Scientist: The target is the chaperone NapD from Burkholderiaceae: MSARLKNAFLEMALIPESHIAGIVVHASKLDLEKIKQAISMFPGSEIHAISPEGKMVVTLEADRSGVLADQIDAIHAMQGVYSASLVYQHHEHVAALDEEIRNEPDASKLY

The starting binder is a nanobody: EVQLVESGGGLVQPGGSLRLSCAASGFTGSIITMGWFRQAPGQEREFVALIYWRDGITDYSDSAKGRFTISRDNAKNTVYLQMNSLKPEDTGVYFCAALARLRSGSRTYPDIYWGQGTQVTVSS

A model of the two together, with the target as the first chain:
């Protein structure tokens, strides 16, 4: 691991993380376009599919799981949203620390 | 009532720079995010950049990365878009957007608000 990455770790209160949530949002057909636009206002958001029945498959990304929870709650509270259901959640550290391990592959990725 | 007022659009040569501003007023609740979208003639409105109001985390479209910088002034409820190295493909109407919660008693309702748009034209 580079000295710069070690110093960044020591200077921060928290190790940077990437938290990803996959959700299914079911909403009124009349409000779909407005809700889609509002969802696009979350950093790292992506809408993967929208059905004619008003179901949307959305991924959200944040530095902390608490931010994901707040985003899901905000989506659920939008007028016209019937439900916003978490279908998976995943997190990982920024990959710079993994490069210190001698036995790891030499592919480095920064998140 | 919620109002978003954009300014800073105009005509500029390729390679030039513009700085857009958007001032938000009339919010009774909290701003979640503010950002910029753009629309070229005959195309759908597309994402350019946004900033998360609480912690300043930013996100950019692929076409904006490295050339555009979004920033904010929390005291003025204002978001800025610094656009450098402008290309003719950046031509369009740039809309300010805000996602905000409106407080009503113990309940909030997040909703999206749009400005009227400001024209950016990049041409020789």
């Amino acid at each position: 691991m580079s000295a710069r990455l070690k110093n960044a770790f020591l200077e921060m209160a928290l190790i940077p993380e990437s938290h990803i949530a996959g959700i299914v949002v079911h909403a009124s057909k009349l409000d779909l376009e407005k809700i889609k636009q509002a969802i696009s206002m979350f950093p790292g958001s992506e809408i993967h599919a929208i059905s004619p029945e008003g179901k949307m498959v959305v991924t959200l990304e944040a530095d902390r799981s608490g931010v994901l929870a707040d985003q899901i709650d905000a989506i659920h509270a939008m007028q016209g949203v019937y439900s916003a259901s978490l279908v998976y959640q995943h997190h990982e550290h920024v990959a710079a620390l993994d490069e210190e391990i001698r036995n790891e592959p030499d592919a480095s990725k920064l998140y | 009532e919620v109002q978003l007022v954009e300014s800073g659009g105009g005509l500029v040569q390729p390679g030039g720079s513009l700085r857009l501003s958007c001032a938000a007023s009339g919010f009774t609740g909290s701003i979640i995010t503010m950002g910029w979208f753009r629309q070229a003639p005959g195309q759908e409105r597309e994402f350019v950049a946004l900033i998360y109001w609480r912690d300043g985390i930013t996100d950019y479209s692929d076409s904006a990365k490295g050339r555009f910088t979004i920033s904010r002034d929390n005291a003025k409820n204002t978001v800025y878009l610094q656009m450098n190295s402008l290309k003719p493909e950046d031509t369009g109407v740039y809309f300010c957007a805000a996602l905000a919660r409106l407080r009503s008693g113990s309940r909030t309702y997040p909703d999206i608000y749009w400005g009227q748009g400001t024209q950016v034209t990049v041409s020789s």

Where do they meet?

Colleague: At a largely helical patch on NapD. Its M41 is surrounded by binder side chains, with target F42 and P43 alongside, while the binder's CDR3 loop also covers target A74, A77 and M78. Numbering is sequential along each chain and follows no antibody scheme. The structures, and every verdict on whether an edit helps, harms or preserves binding, are computed rather than measured.

Scientist: What does I112L do?

Colleague: I112, in CDR3, rests against target Q37, A38 and M41. The edit brings a large predicted gain, and this design becomes the current lead. Leucine keeps target Q37 and M41, binder Y52 picks up target Q71, and binder W114 loses its hydrogen bond to target Q37. Moving the side-chain branch away from the backbone may ease the fit, though the contacts hardly explain so large an effect.

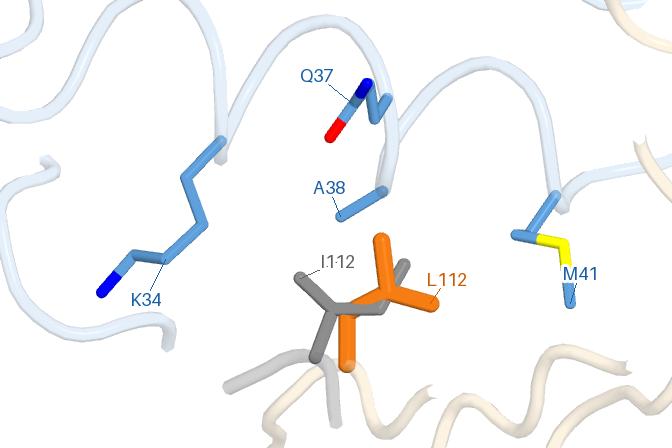
I112L beside target K34, Q37, A38 and M41, with the old side chain gray, the new one orange and target residues blue. In every panel, a dashed line is a polar contact in that particular model; only those that persist from model to model count as bonds in the text.

Scientist: How about M34Y/Y52I?

Colleague: In the binder, M34 of CDR1 only grazes target M41, while Y52 of CDR2 lies against target F42, P43 and Q71. Predicted binding is much weaker. Y34 remains marginal, I52 reaches only P43, and binder R54 loses its salt bridge to target D70. Removing the broad ring at 52 is a plausible cause, but the two edits aren't separated.

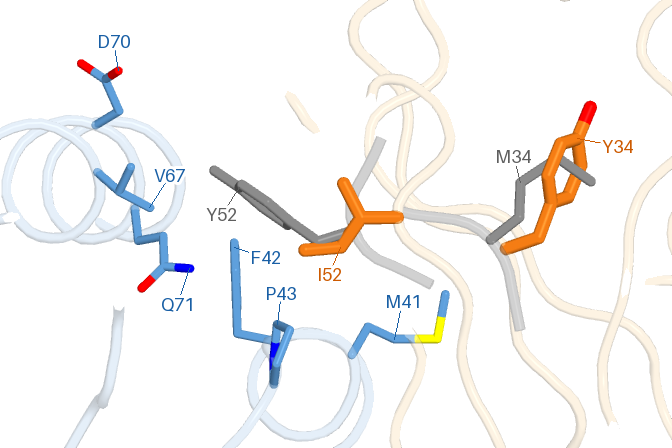
M34Y/Y52I with target M41, F42, P43, D70 and Q71.

Scientist: And R101Y/P110Y, in CDR3?

Colleague: R101 skims target D73 and A74, and P110 sits on target A74, A77 and M78. The pair is predicted to be very damaging, and no reliable arrangement of the complex emerges. Two added rings may crowd this helix, though either edit could be responsible.

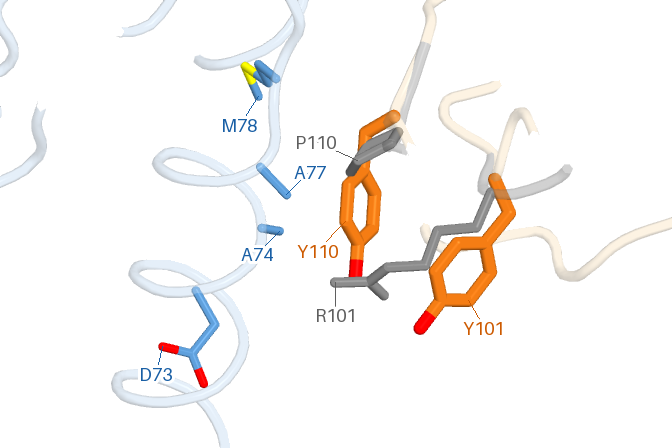
R101Y/P110Y with target D73, A74, A77 and M78.

Scientist: What happens with D55L?

Colleague: D55, in CDR2, makes only glancing contact with target V67. Predicted affinity decreases sharply, and the binder can't be placed with confidence. That faint contact doesn't explain the result; perhaps aspartate supports the loop's shape or suits its exposure to water.

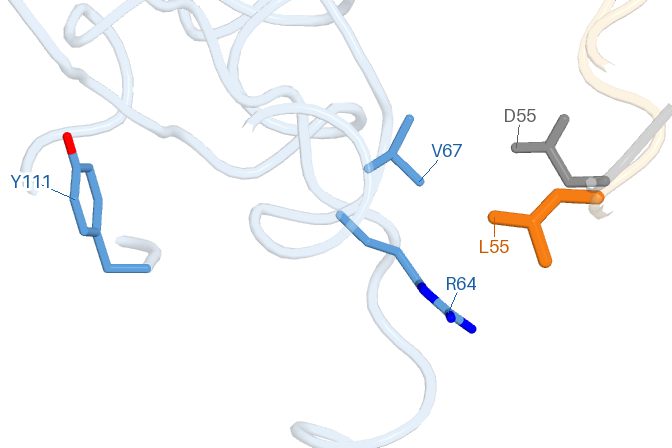
D55L near target R64, V67 and Y111.

Scientist: What about I32Y, in CDR1?

Colleague: In the current lead, I32 touches target F42. The edit gives a large predicted loss. Tyrosine contacts target A74 instead, suggesting that the bigger side chain doesn't fit where isoleucine meets F42.

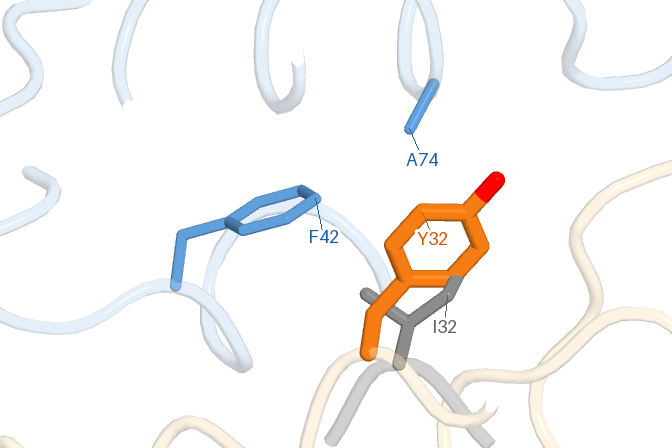
I32Y with target F42 and A74.

Scientist: How does Y52F fare?

Colleague: Y52 contacts target F42, P43 and Q71, and this edit removes just its hydroxyl. It is predicted to impair binding severely. With no trustworthy pose, the new contacts are unknown, but an aromatic ring alone seems insufficient. The hydroxyl may serve the polar edge of the site, near Q71.

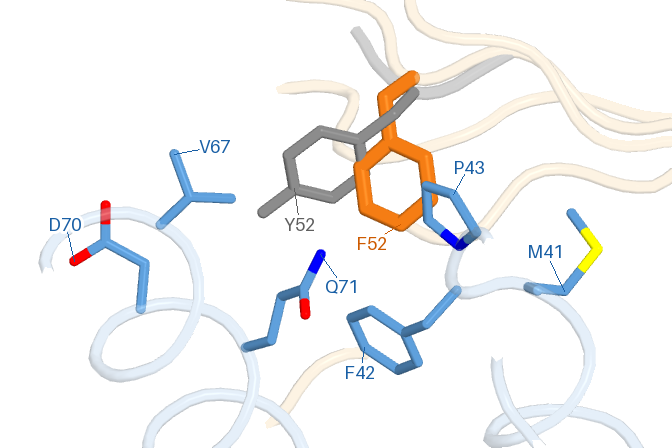
Y52F laid onto the earlier design's pose, with target F42, P43 and Q71.

Scientist: And T33M?

Colleague: T33, in CDR1, both nestles against target M41 and hydrogen-bonds to its backbone. Predicted binding is far weaker, with no dependable model of the complex. Methionine is longer and lacks the hydroxyl, so it probably forfeits the bond and crowds the site.

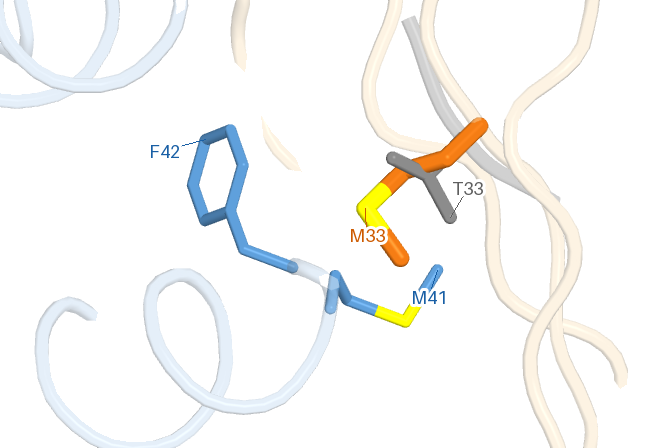
T33M overlaid on the earlier design's pose, beside target M41 and F42.

Scientist: What comes of L50I/L99I?

Colleague: L50, in CDR2, touches target M41, F42 and P43; L99, in CDR3, touches target M41, F42 and M78. The predicted loss is large, and the binder's placement is uncertain. Both positions stay hydrophobic, so shape likely matters at one or both.

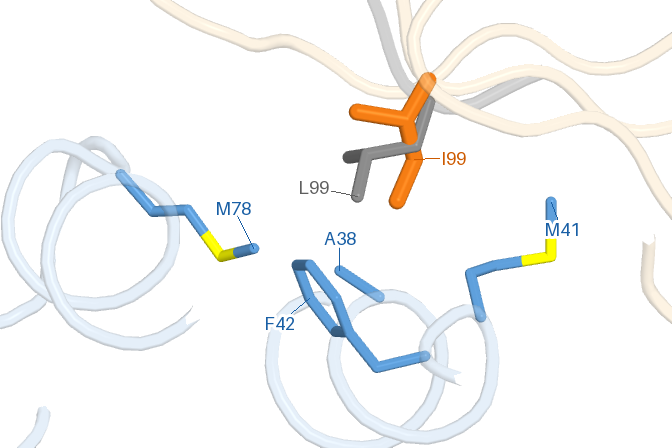
L99I laid onto the earlier design's pose, with target A38, M41, F42 and M78.

Scientist: How about D59Y/D111Q?

Colleague: D59, in CDR2, meets target P43 and hydrogen-bonds to the backbone of target G44. D111, in CDR3, brushes target K34. Predicted affinity decreases. Y59 keeps P43 but loses the bond, Q111 has no consistent partner, and binder L50, I57 and L99 each shed a contact. The missing bond may matter, although the lost charge near K34 could too.

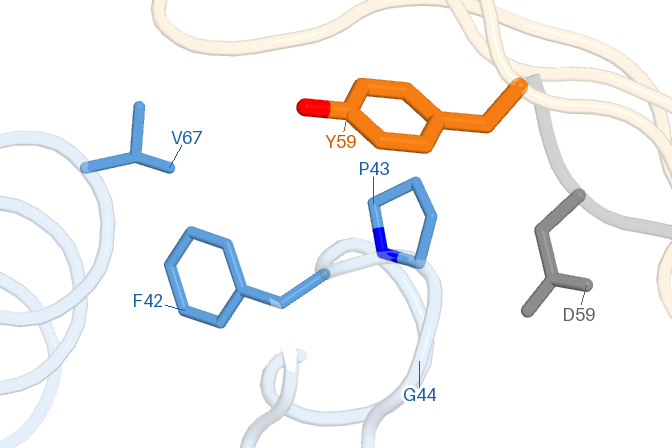
D59Y with target F42, P43, G44 and V67.

Scientist: What does L99W do?

Colleague: L99 lies among target M41, F42 and M78. Tryptophan is predicted to be highly damaging and yields no convincing pose. Its double ring is probably too big for the space between those residues.

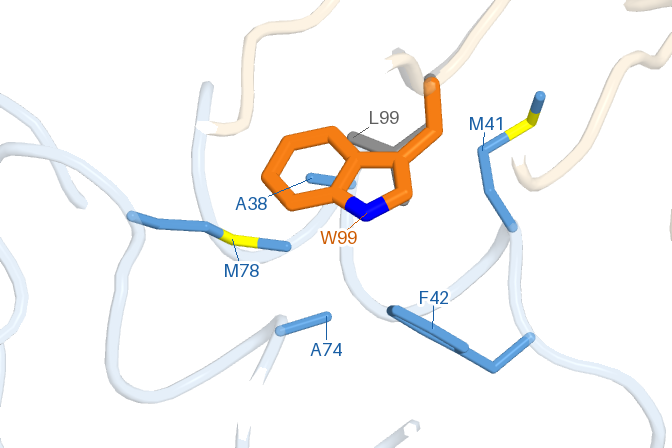
L99W overlaid on the earlier design's pose, among target A38, M41, F42 and M78.

Scientist: And I57N, in CDR2?

Colleague: I57 leans on target P43. The edit is predicted to be tolerated, with essentially no change, so the current lead stays. Asparagine also touches P43, suggesting that this contact needn't be hydrophobic.

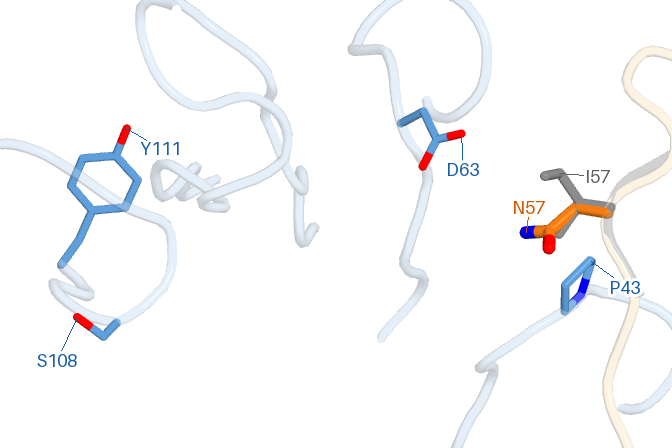
I57N with target P43, D63, S108 and Y111.

Scientist: What about L112Q?

Colleague: L112 rests on target Q37 and M41. Predicted affinity decreases steeply, and no bound position can be assigned reliably. A polar amide is probably a poor substitute for leucine against that methionine.

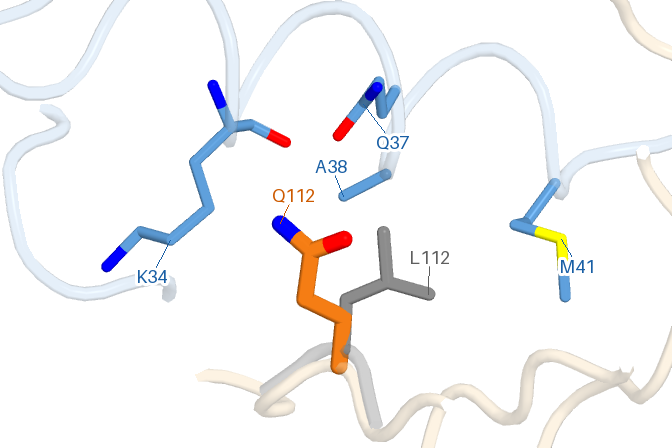
L112Q laid onto the earlier design's pose, with target K34, Q37, A38 and M41.

Scientist: How does P110T fare?

Colleague: P110 covers target A74, A77 and M78. Threonine is predicted to improve binding and joins I112L in the current lead. It keeps those contacts, hydrogen-bonds to the backbone of A74, and forms a backbone-to-backbone bond with A77. Proline has no backbone NH to donate, which may explain the benefit of replacing it. Elsewhere, binder Y52 gains a hydrogen bond to target Q71 and binder D55 a salt bridge to target R64, while some packing on target F42 and P43 is lost.

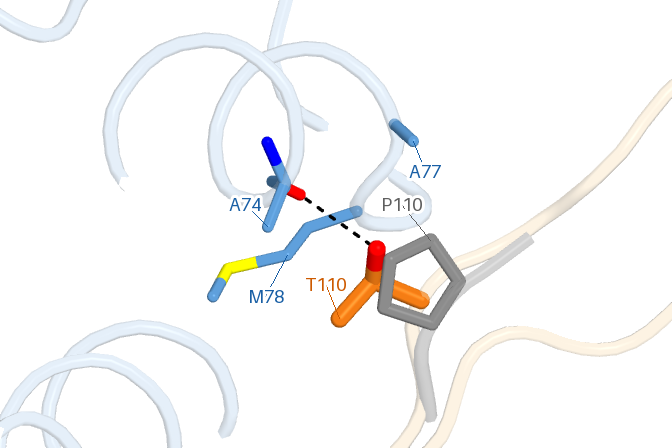
P110T with target A74, A77 and M78.

Scientist: And T110I from there?

Colleague: T110 touches target A74, A77 and M78, with the hydrogen bonds just described. Predicted binding is about the same, so threonine stays. Isoleucine loses the bond to A74 but keeps the packing, and its backbone pairs with target A77 and Q79. These changes may offset each other, and the hydroxyl appears dispensable.

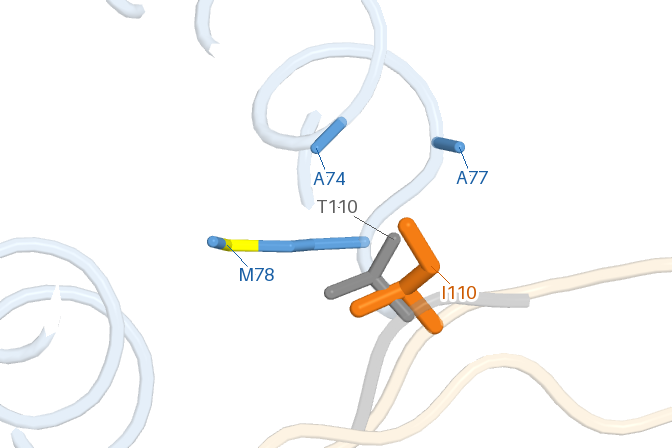
T110I beside target A74, A77 and M78.

Scientist: What happens with T33N/Y52F?

Colleague: T33 holds target M41 through packing and a hydrogen bond. Y52 now touches target P43 and V67 and bonds to target Q71. The design shows a large predicted loss. N33 keeps both interactions with M41, whereas F52 retains only P43. That fits the earlier Y52F result, but it doesn't clear T33N.

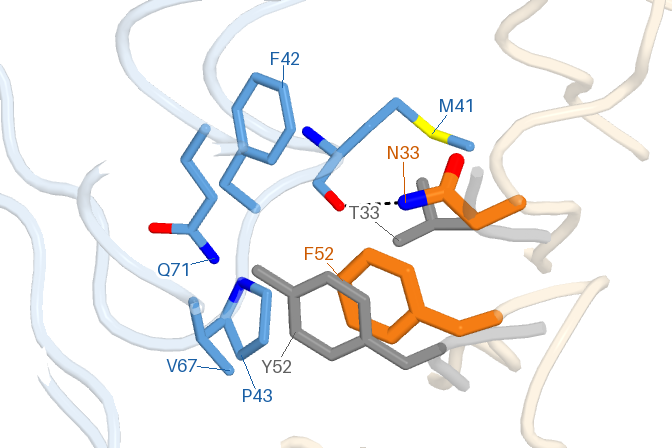
T33N/Y52F with target M41, F42, P43, V67 and Q71.

Scientist: What about T33N alone?

Colleague: Again, T33 starts against target M41, bonded to its backbone. Asparagine by itself is predicted to be very damaging. Both interactions persist, so the contacts don't account for it. Taken with T33M, this suggests that threonine's compact, branched shape matters beyond its hydrogen bond.

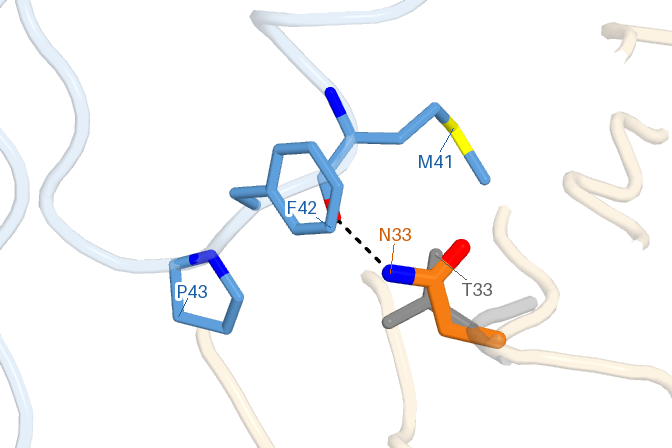
T33N with target M41, F42 and P43.

Scientist: What comes of R54K/T110V?

Colleague: In the current lead, R54 of CDR2 has no lasting target contact, while T110 sits on target A74, A77 and M78. The pair is predicted to be advantageous, and both edits are carried forward. K54 forms a salt bridge with target D70. V110 keeps the packing and gives up the bond to A74, with its backbone bonded to target A77 and Q79. Binder Y52, I57 and L99 regain target F42, P43 and M78 respectively, though the hydrogen bond to target Q71 and salt bridge to target R64 disappear. Charge pairing and nonpolar fit may both contribute; neither edit is isolated.

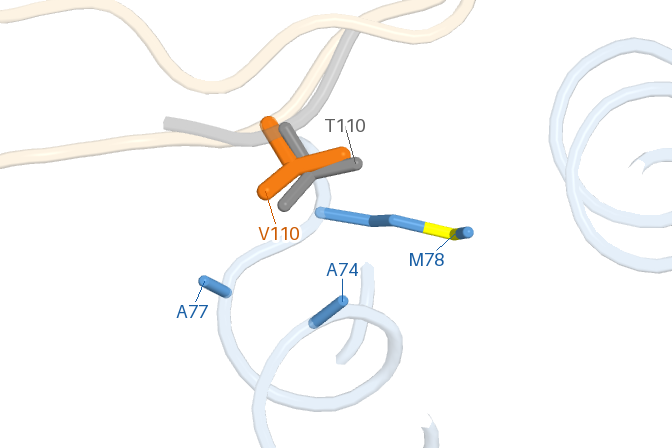
T110V with target A74, A77 and M78.

Scientist: And T33M/V110T?

Colleague: T33 engages target M41 and its backbone, and V110 lies on target A74, A77 and M78. Predicted binding is much weaker, with no credible pose to inspect. T33M is the likelier cause, given its earlier result alone and threonine's place at 110 in a previous lead.

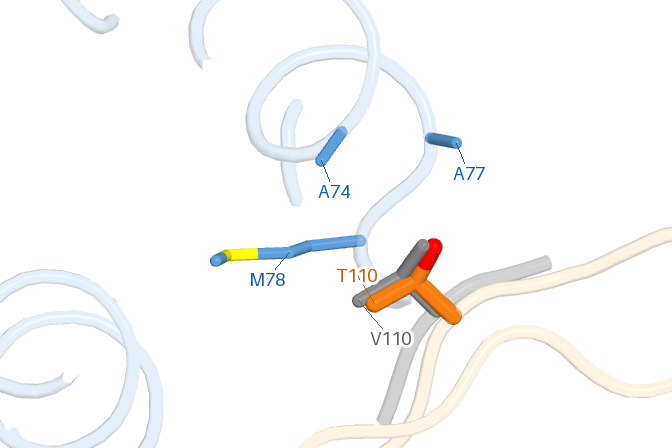
V110T overlaid on the earlier design's pose, with target A74, A77 and M78.

Scientist: What does L50M do?

Colleague: L50 now touches target M41 and P43. Predicted affinity is roughly unchanged, so leucine stays. Methionine adds target F42, but binder D59, L99 and V110 lose their packing on target P43, M41 and A74 respectively. The flexible chain seems to redistribute contacts without a net benefit.

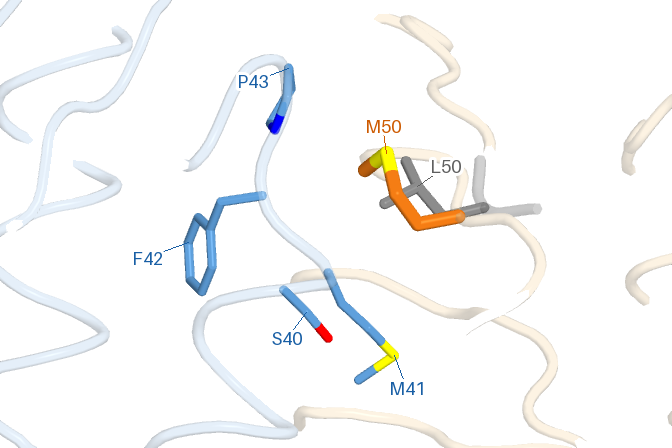
L50M with target S40, M41, F42 and P43.

Scientist: Where does that leave the binder?

Colleague: The best design overall carries R54K/P110V/I112L. Its predicted binding is far stronger than the start's, and its interface is modelled with confidence. Its sequence is: EVQLVESGGGLVQPGGSLRLSCAASGFTGSIITMGWFRQAPGQEREFVALIYWKDGITDYSDSAKGRFTISRDNAKNTVYLQMNSLKPEDTGVYFCAALARLRSGSRTYVDLYWGQGTQVTVSS

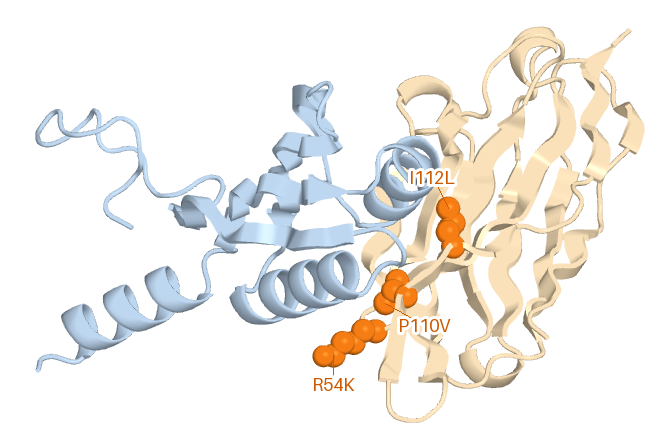
The whole final complex, with the target pale blue, the binder pale orange and the side chains changed by R54K/P110V/I112L as orange spheres.

Scientist: So what does this target want from a binder?

Colleague: The predictions favor a closely fitted, mostly nonpolar cradle for target M41, built from binder T33, F37, L50, A97, L99 and L112. Within it they prefer threonine at 33 and leucine at 99 and 112, while 50 accepts leucine or methionine. Beside target F42 and P43, they favor tyrosine at binder 52, hydroxyl included, whereas binder 57 takes isoleucine or asparagine.

At binder 110, they favor a modest branched residue, such as valine, threonine or isoleucine, that covers target A74, A77 and M78 and offers its backbone for hydrogen bonding. Around the rim, the best model pairs binder K54, R101 and D111 with target D70, D73 and K34 respectively, and bonds binder D59 to target G44, though their individual worth isn't established.

The predictions argue against large rings at binder 32 or 99, glutamine at 112, leucine in place of D55, and methionine or asparagine in place of T33. Even an edit that keeps a residue's contacts can bring a large predicted loss, so exact shape seems to matter here along with chemistry.